# Substitutions in a minibinder against a LytTR-type domain

The site on the HTH LytTR-type domain-containing protein from Paenibacillaceae posed a mixed chemical problem. A binder had to satisfy the backbone hydrogen bonds of an exposed strand, cover aromatic and aliphatic side chains, and accommodate charges of both signs nearby.

Target sequence: MAGLAVQTRDLYEDFEVERDILFFKLGSHGQVSFHGQNYNLKKRMSADEVQTLTRHASFVRLKSDCYVNAGKVSSIEDDRLYFGAKDAKSLTVSKRQQQLVRERMGR

Starting binder, 87 residues: GLVNVFNDPDLIIELNKKFLKQIEKALKVAKKVKKEKGLSGEETFEEMLKHSDDDSFRRLLKFILKKAGGNNFEEALEKIVKAIRSQ

Here is the predicted structure of the unmutated complex.
Amino acid sequence: MAGLAVQTRDLYEDFEVERDILFFKLGSHGQVSFHGQNYNLKKRMSADEVQTLTRHASFVRLKSDCYVNAGKVSSIEDDRLYFGAKDAKSLTVSKRQQQLVRERMGR
Amino acid sequence: GLVNVFNDPDLIIELNKKFLKQIEKALKVAKKVKKEKGLSGEETFEEMLKHSDDDSFRRLLKFILKKAGGNNFEEALEKIVKAIRSQ
């Protein structure tokens, strides 16, 4: 019973954006598109929620509407950020944007 | 490609087919164990998670469960099954 109770709490423990989301994009009317490795999640969020999200330390602002999780970037090649998987999503980035990401990766 | 699995006016979840297959496989096994051992909805969900070595899969299922039924695991599981079958 104790083991089951612990496992149940683990199931209820939060979905934390910084653990799984590669990047997110802001849309109109509070719509945020979260891009995970094997899924997309679109959620309407309040202005306060968006502000909290865009100030999160895990994300680097690439553009006014695009924030990348630098900890999820596995490589930067041919002006694109890659996130590790063979069929992984990628983002086209300028040289300035690449530098911003490298600084947050500790490179 | 992506397949829309959970479509709420304020929340849309799209899974690639590989992830969807993981859910279908885990659910089939969990339903069999549920029938054999008389598992609760919560216990059945735990059984589903044993058939994944992917932490991201587990976290996404927790989120989907929370959105689909809150604390009502049976309702949440039924919504997941329905979404999968409508694909």

All structures and binding outcomes were computed rather than measured.

In the starting design, binder residues Asp10 to Asn16 ran alongside target residues Asn38 to Arg44, pairing backbone to backbone. The binder's second helix lay against target Thr8 and Leu11, and its third reached target Leu11, Phe15, Arg19, Asp20, Tyr39 and Leu41. Each trial was built on and compared with the current lead, initially this design.

Trial 1. E42D/E46D made predicted affinity much lower. In the binder's second helix, Glu42 had hydrogen-bonded to target Thr8 and Glu46 had rested against target Leu11. Neither aspartate held a stable contact, and the binder shifted. Aspartate keeps the charge but is one methylene shorter, suggesting that reach mattered at one or both positions. The pair was discarded.

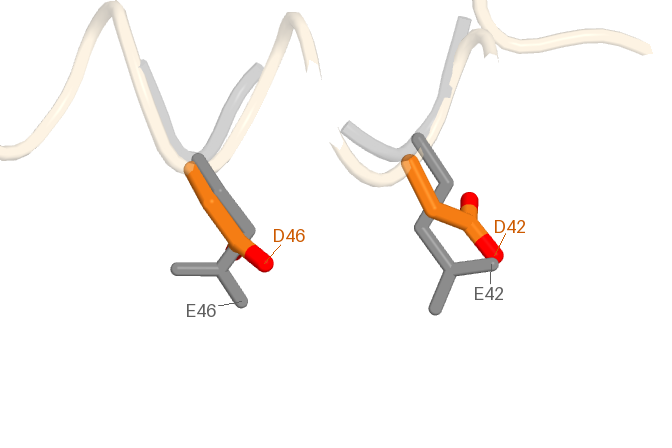
E42D/E46D, with the old binder laid onto the new pose, old side chains in gray and new ones in orange; target residues, blue in close-ups, are too distant to appear here. Dashes in these pictures mark polar contacts in a single prediction; the text goes by what most predictions agree on, which may be fewer bonds.

Trial 2. With L15F/R59K, computed binding went down sharply, and the lead stayed unchanged. Binder Leu15, on the strand, had grazed target Asn38 and Tyr39. Binder Arg59, in the third helix, had formed a salt bridge with target Asp20 while lying against the like-charged Arg19. The variant could not be placed reliably, so the effect of phenylalanine's bulk could not be separated from that of losing arginine's guanidinium group.

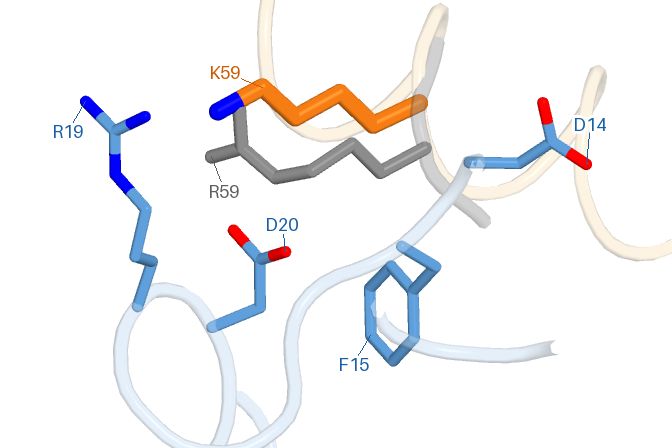
R59K, shown with target Asp14, Phe15, Arg19 and Asp20.

Trial 3. E42L scored below the current lead and was dropped. Binder Leu42 leaned on target Leu11 instead of Thr8, and the binder moved. Leucine's side chain cannot hydrogen-bond, and the new nonpolar contact apparently did not repay the loss of the carboxylate.

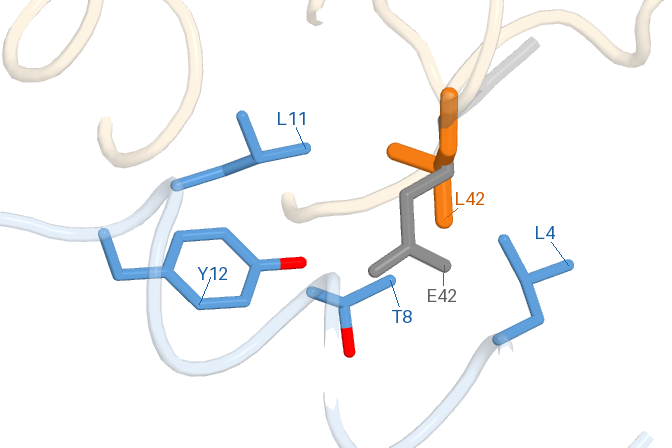
E42L beside target Leu4, Thr8, Leu11 and Tyr12.

Trial 4. The modelled interface deteriorated with E42L/R59A. Binder Leu42 again met target Leu11, while Ala59 touched target Asp20 without a salt bridge and no longer crowded Arg19. Elsewhere, binder Asp10 gained packing against target Arg44, and target Asn40 gained a hydrogen bond from binder Glu14 but lost contact with binder Leu2. Since E42L alone had been unfavorable, alanine's share was unclear. Neither substitution was kept.

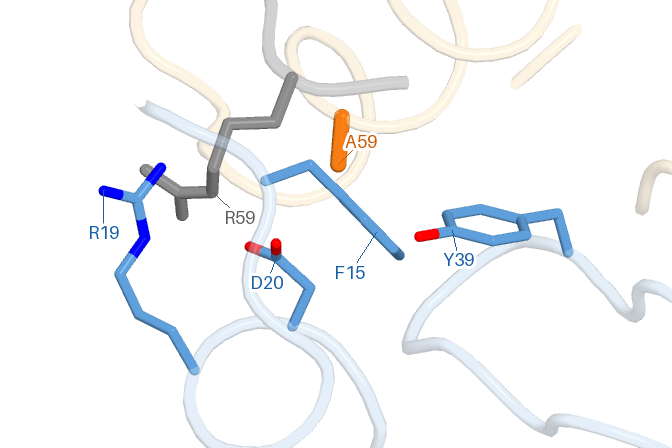
R59A among target Phe15, Arg19, Asp20 and Tyr39.

Trial 5. E42V/R59K scored far below the current lead and was rejected. No dependable arrangement emerged, leaving no new contacts to explain the loss. Valine could not reproduce binder Glu42's hydrogen bond to target Thr8, and its branching suits helices poorly. Both variants carrying Lys59 had fared badly, but neither isolated it.

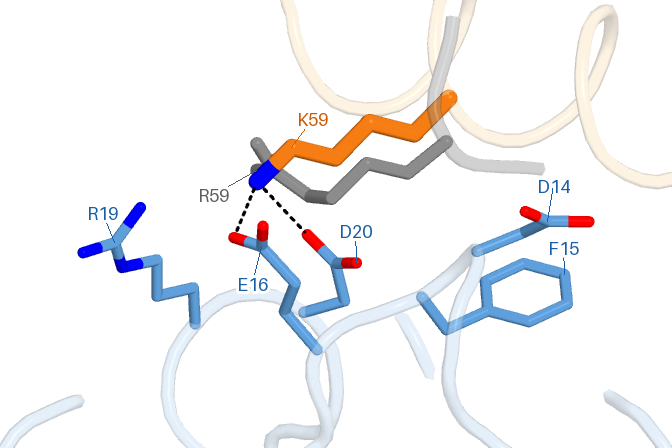
R59K near target Asp14, Phe15, Glu16, Arg19 and Asp20.

Trial 6. Predicted affinity was higher with I12Q, which became the current lead. Binder Gln12 kept isoleucine's backbone hydrogen bond to target Lys42, and binder Asp10 gained packing against target Arg44. A polar side chain may have suited the neighboring lysine better, although the unchanged contact at position 12 did not itself explain the gain.

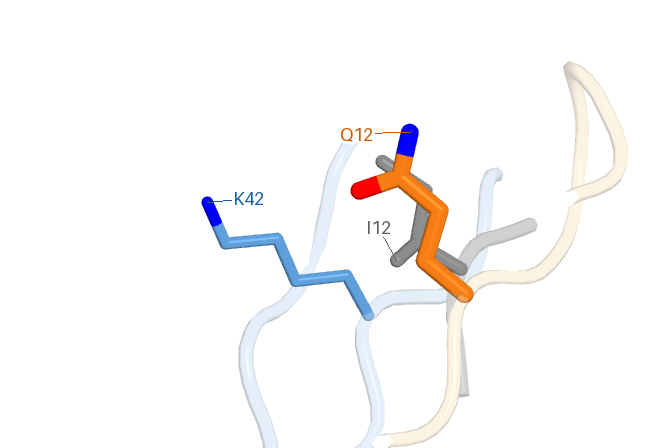
I12Q next to target Lys42.

Trial 7. I13S sent computed binding down steeply and was not retained. Binder Ile13 had rested against target Leu41, whereas the serine variant found no reliable placement. Isoleucine both favors strand geometry and supplies hydrophobic surface, so a small polar replacement probably undermined the pairing with the target.

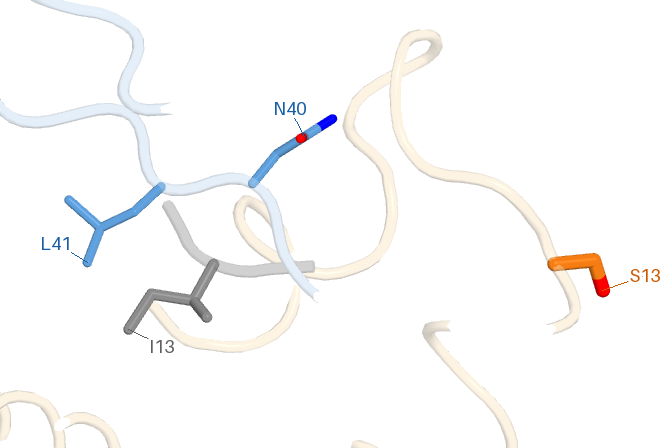
I13S with target Asn40 and Leu41, the variant laid onto the earlier design's pose.

Trial 8. The modelled interface improved with L15I/L49Y, and both substitutions were carried forward. Binder Ile15 only brushed target Asn38 and Tyr39, as leucine had, and position 49 in the second helix had no persistent target contact before or after. The contacts therefore offered no explanation. Isoleucine's preference for strands may have helped, but neither substitution was tested alone.

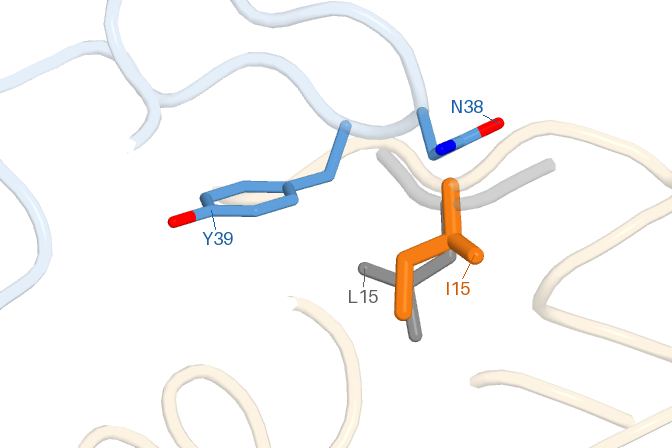
L15I alongside target Asn38 and Tyr39.

Trial 9. E14N/R59N left predicted affinity about the same, and the current lead stood. Binder Asn14 preserved the backbone hydrogen bond to target Asn40. Binder Asn59 hydrogen-bonded to target Asp20 in place of the salt bridge and removed the positive charge beside Arg19, while binder Lys67 came near the like-charged target Lys43. These gains and losses may have cancelled.

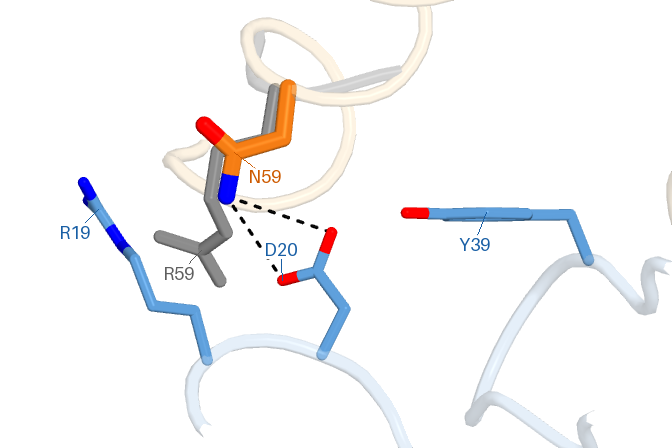
R59N with target Arg19, Asp20 and Tyr39, the old binder superposed on the new pose.

Trial 10. R59G lowered predicted affinity and was set aside. Binder Gly59 held no lasting contact with the target, and a hydrogen bond from binder Ser56 to target Asp20 also disappeared. Relieving repulsion from target Arg19 seemed insufficient once the hold on Asp20 was gone. Glycine may also have loosened the helix.

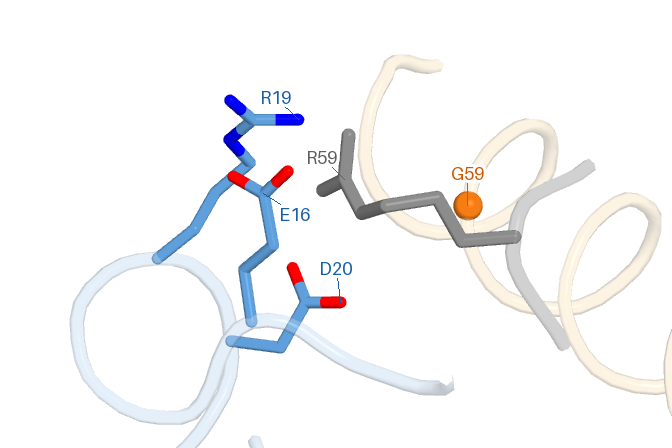
R59G facing target Glu16, Arg19 and Asp20.

Trial 11. Computed binding went down with F19Y/K62R, so neither was adopted. In the binder's first helix, Phe19 had covered target Asn38 and Tyr39; Tyr19 hydrogen-bonded to Asn38 but left Tyr39. Binder Arg62 bonded to the backbone of target Leu11 and lay against Leu11 and Tyr12, where the lead's Lys62 had no stable contact. Target Asn38 exchanged a hydrogen bond with binder Asn16 for one with Lys18, and binder Ser56 lost its bond to target Asp20. The added contacts apparently did not offset those displaced.

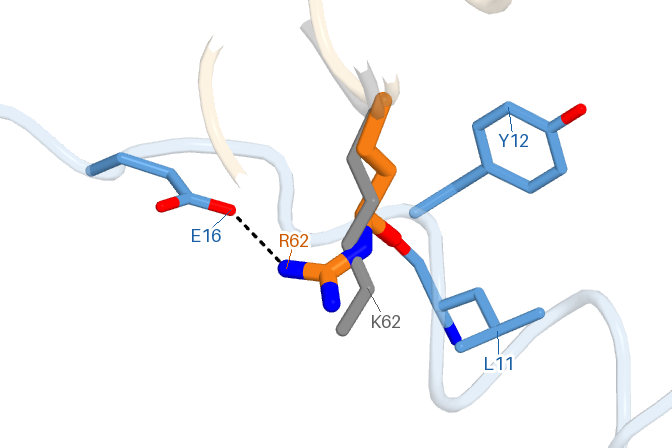
K62R with target Leu11, Tyr12 and Glu16, the old binder laid onto the new pose.

Trial 12. L2F/K66N scored about level with the current lead and was not taken up. In the binder's opening loop, Leu2 had touched target Lys42, whereas the larger Phe2 spread across Asn40, Leu41 and Lys42. Binder Asn66 skimmed target Tyr12, where lysine had lacked a regular partner. The broader contact brought no evident predicted benefit.

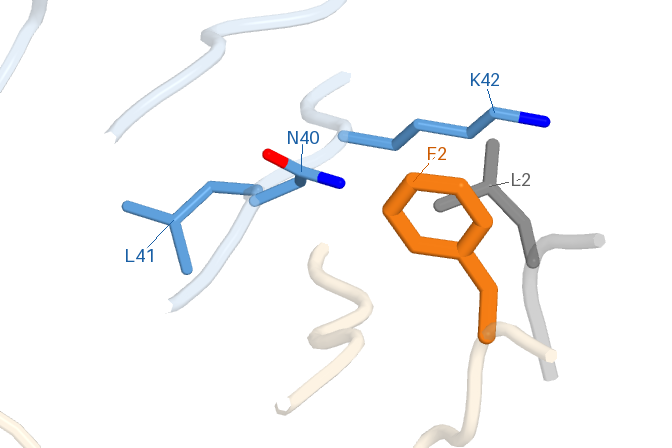
L2F against target Asn40, Leu41 and Lys42.

Trial 13. The modelled interface deteriorated severely with D8E/L60A, and the pair was discarded. Binder Glu8, in a loop, kept aspartate's salt bridge to target Lys43. Binder Ala60 still touched target Tyr39, as leucine had, but binder Ser56 lost its hydrogen bond to target Asp20. These modest differences hardly explained so large a decline. Alanine may have buried less of the tyrosine or weakened the binder's own packing, though its effect was not isolated.

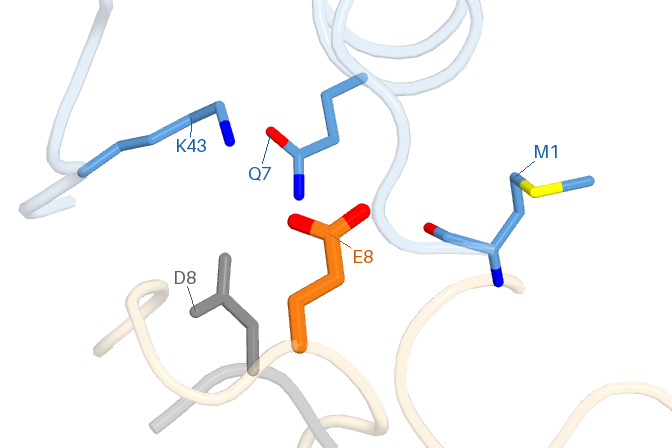
D8E with target Met1, Gln7 and Lys43.

Trial 14. Y49L/K67N scored above the current lead and replaced it. The binder shifted, and its restored Leu49 settled against target Tyr12, which Tyr49 had not engaged. Binder Arg59 gained a salt bridge to target Glu13 and packing against Glu13 and Asp14. Position 67 in the third helix had no stable target contact with either side chain. The gain plausibly came from the repositioning, which could not be assigned to either substitution alone.

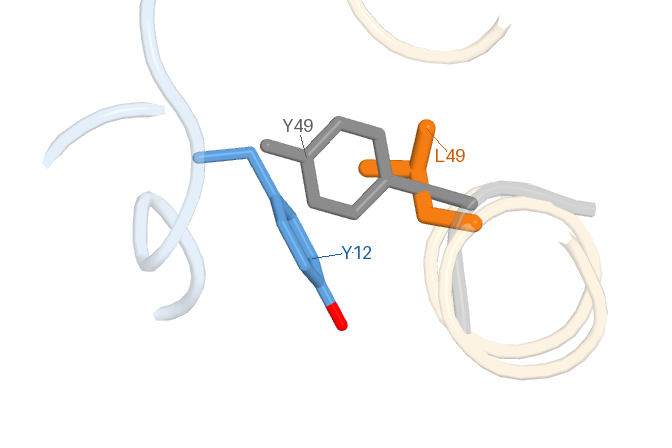
Y49L beside target Tyr12, with the old binder overlaid on the new pose.

Trial 15. Predicted affinity was far lower with N16L/L60I, leaving the lead in place. Binder Asn16, just beyond the strand, had held target Asn38 through backbone and side-chain hydrogen bonds; Leu16 kept no stable contact. The binder adopted a different pose, in which its Ile60 grazed target Leu11 rather than covering Tyr39. Loss of the amide, branching within the helix, or both may have dislodged it.

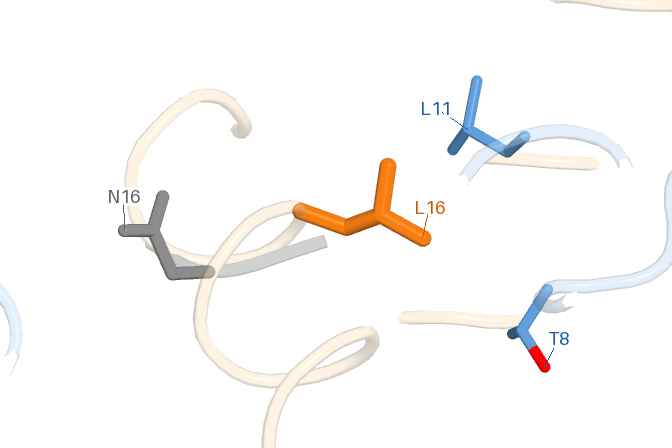
N16L with target Thr8 and Leu11, the old binder laid onto the new pose.

Trial 16. R59E drove computed binding far down and was rejected. Binder Arg59 had lain against target Glu13, Asp14, Phe15, Arg19 and Asp20, forming salt bridges with Glu13 and Asp20. Glutamate retained none of this, probably because the acidic neighbors repelled it more than Arg19 attracted it. The binder shifted and its contacts along the target strand rearranged: binder Ile13 gained target Tyr39 as Phe19 lost it, and binder Lys18 took over a hydrogen bond to target Asn38 from Asn16.

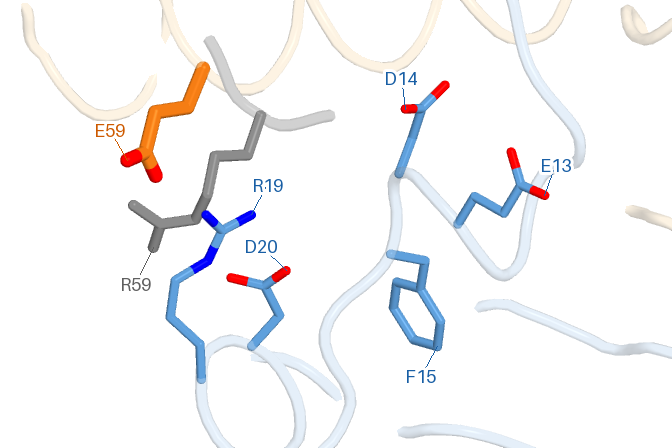
R59E amid target Glu13, Asp14, Phe15, Arg19 and Asp20.

The best design came from trial 14 and scored far above the start in predicted binding. It carried I12Q/L15I/K67N, position 49 having returned to leucine, and its interface was modelled with confidence.

Final binder: GLVNVFNDPDLQIEINKKFLKQIEKALKVAKKVKKEKGLSGEETFEEMLKHSDDDSFRRLLKFILKNAGGNNFEEALEKIVKAIRSQ

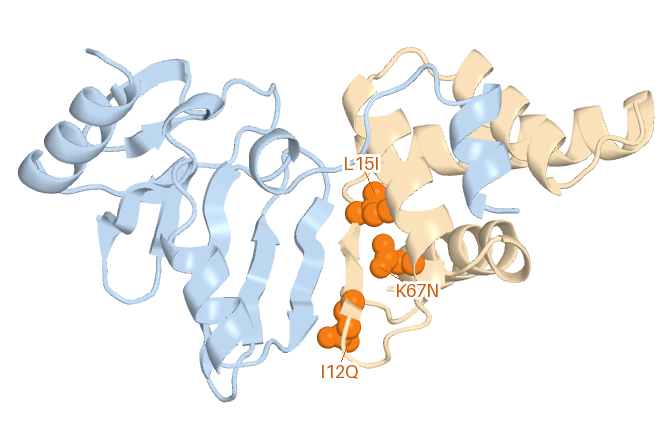
The whole final complex, with the target in pale blue, the binder in pale orange and side chains differing from the start as orange spheres.

The predictions favored a binder whose backbone at positions 10, 12, 14 and 16 paired with target Arg44, Lys42, Asn40 and Asn38. Along this stretch, they preferred glutamine to isoleucine at 12, and hydrophobic isoleucine to serine at 13, facing target Leu41. The best design also kept an amide at 16 for target Asn38. Its nonpolar Phe19 and Leu60 covered target Tyr39, Phe63 met target Phe15 and Leu41, and Leu49 met target Tyr12, although these positions were never varied singly.

On the binder's helices, the predictions favored long charged side chains: glutamates at 42 and 46, which finally formed salt bridges with target Arg9, and arginine at 59, bridging target Glu13 and Asp20. Asparagine at 59 was tolerated in one earlier pair. Changes to avoid were glycine or glutamate at 59, leucine at 42 and serine at 13. On the weaker evidence of paired substitutions, the predictions also disfavored shortening both glutamates, placing lysine at 59, and replacing Asn16, Phe19 or Leu60.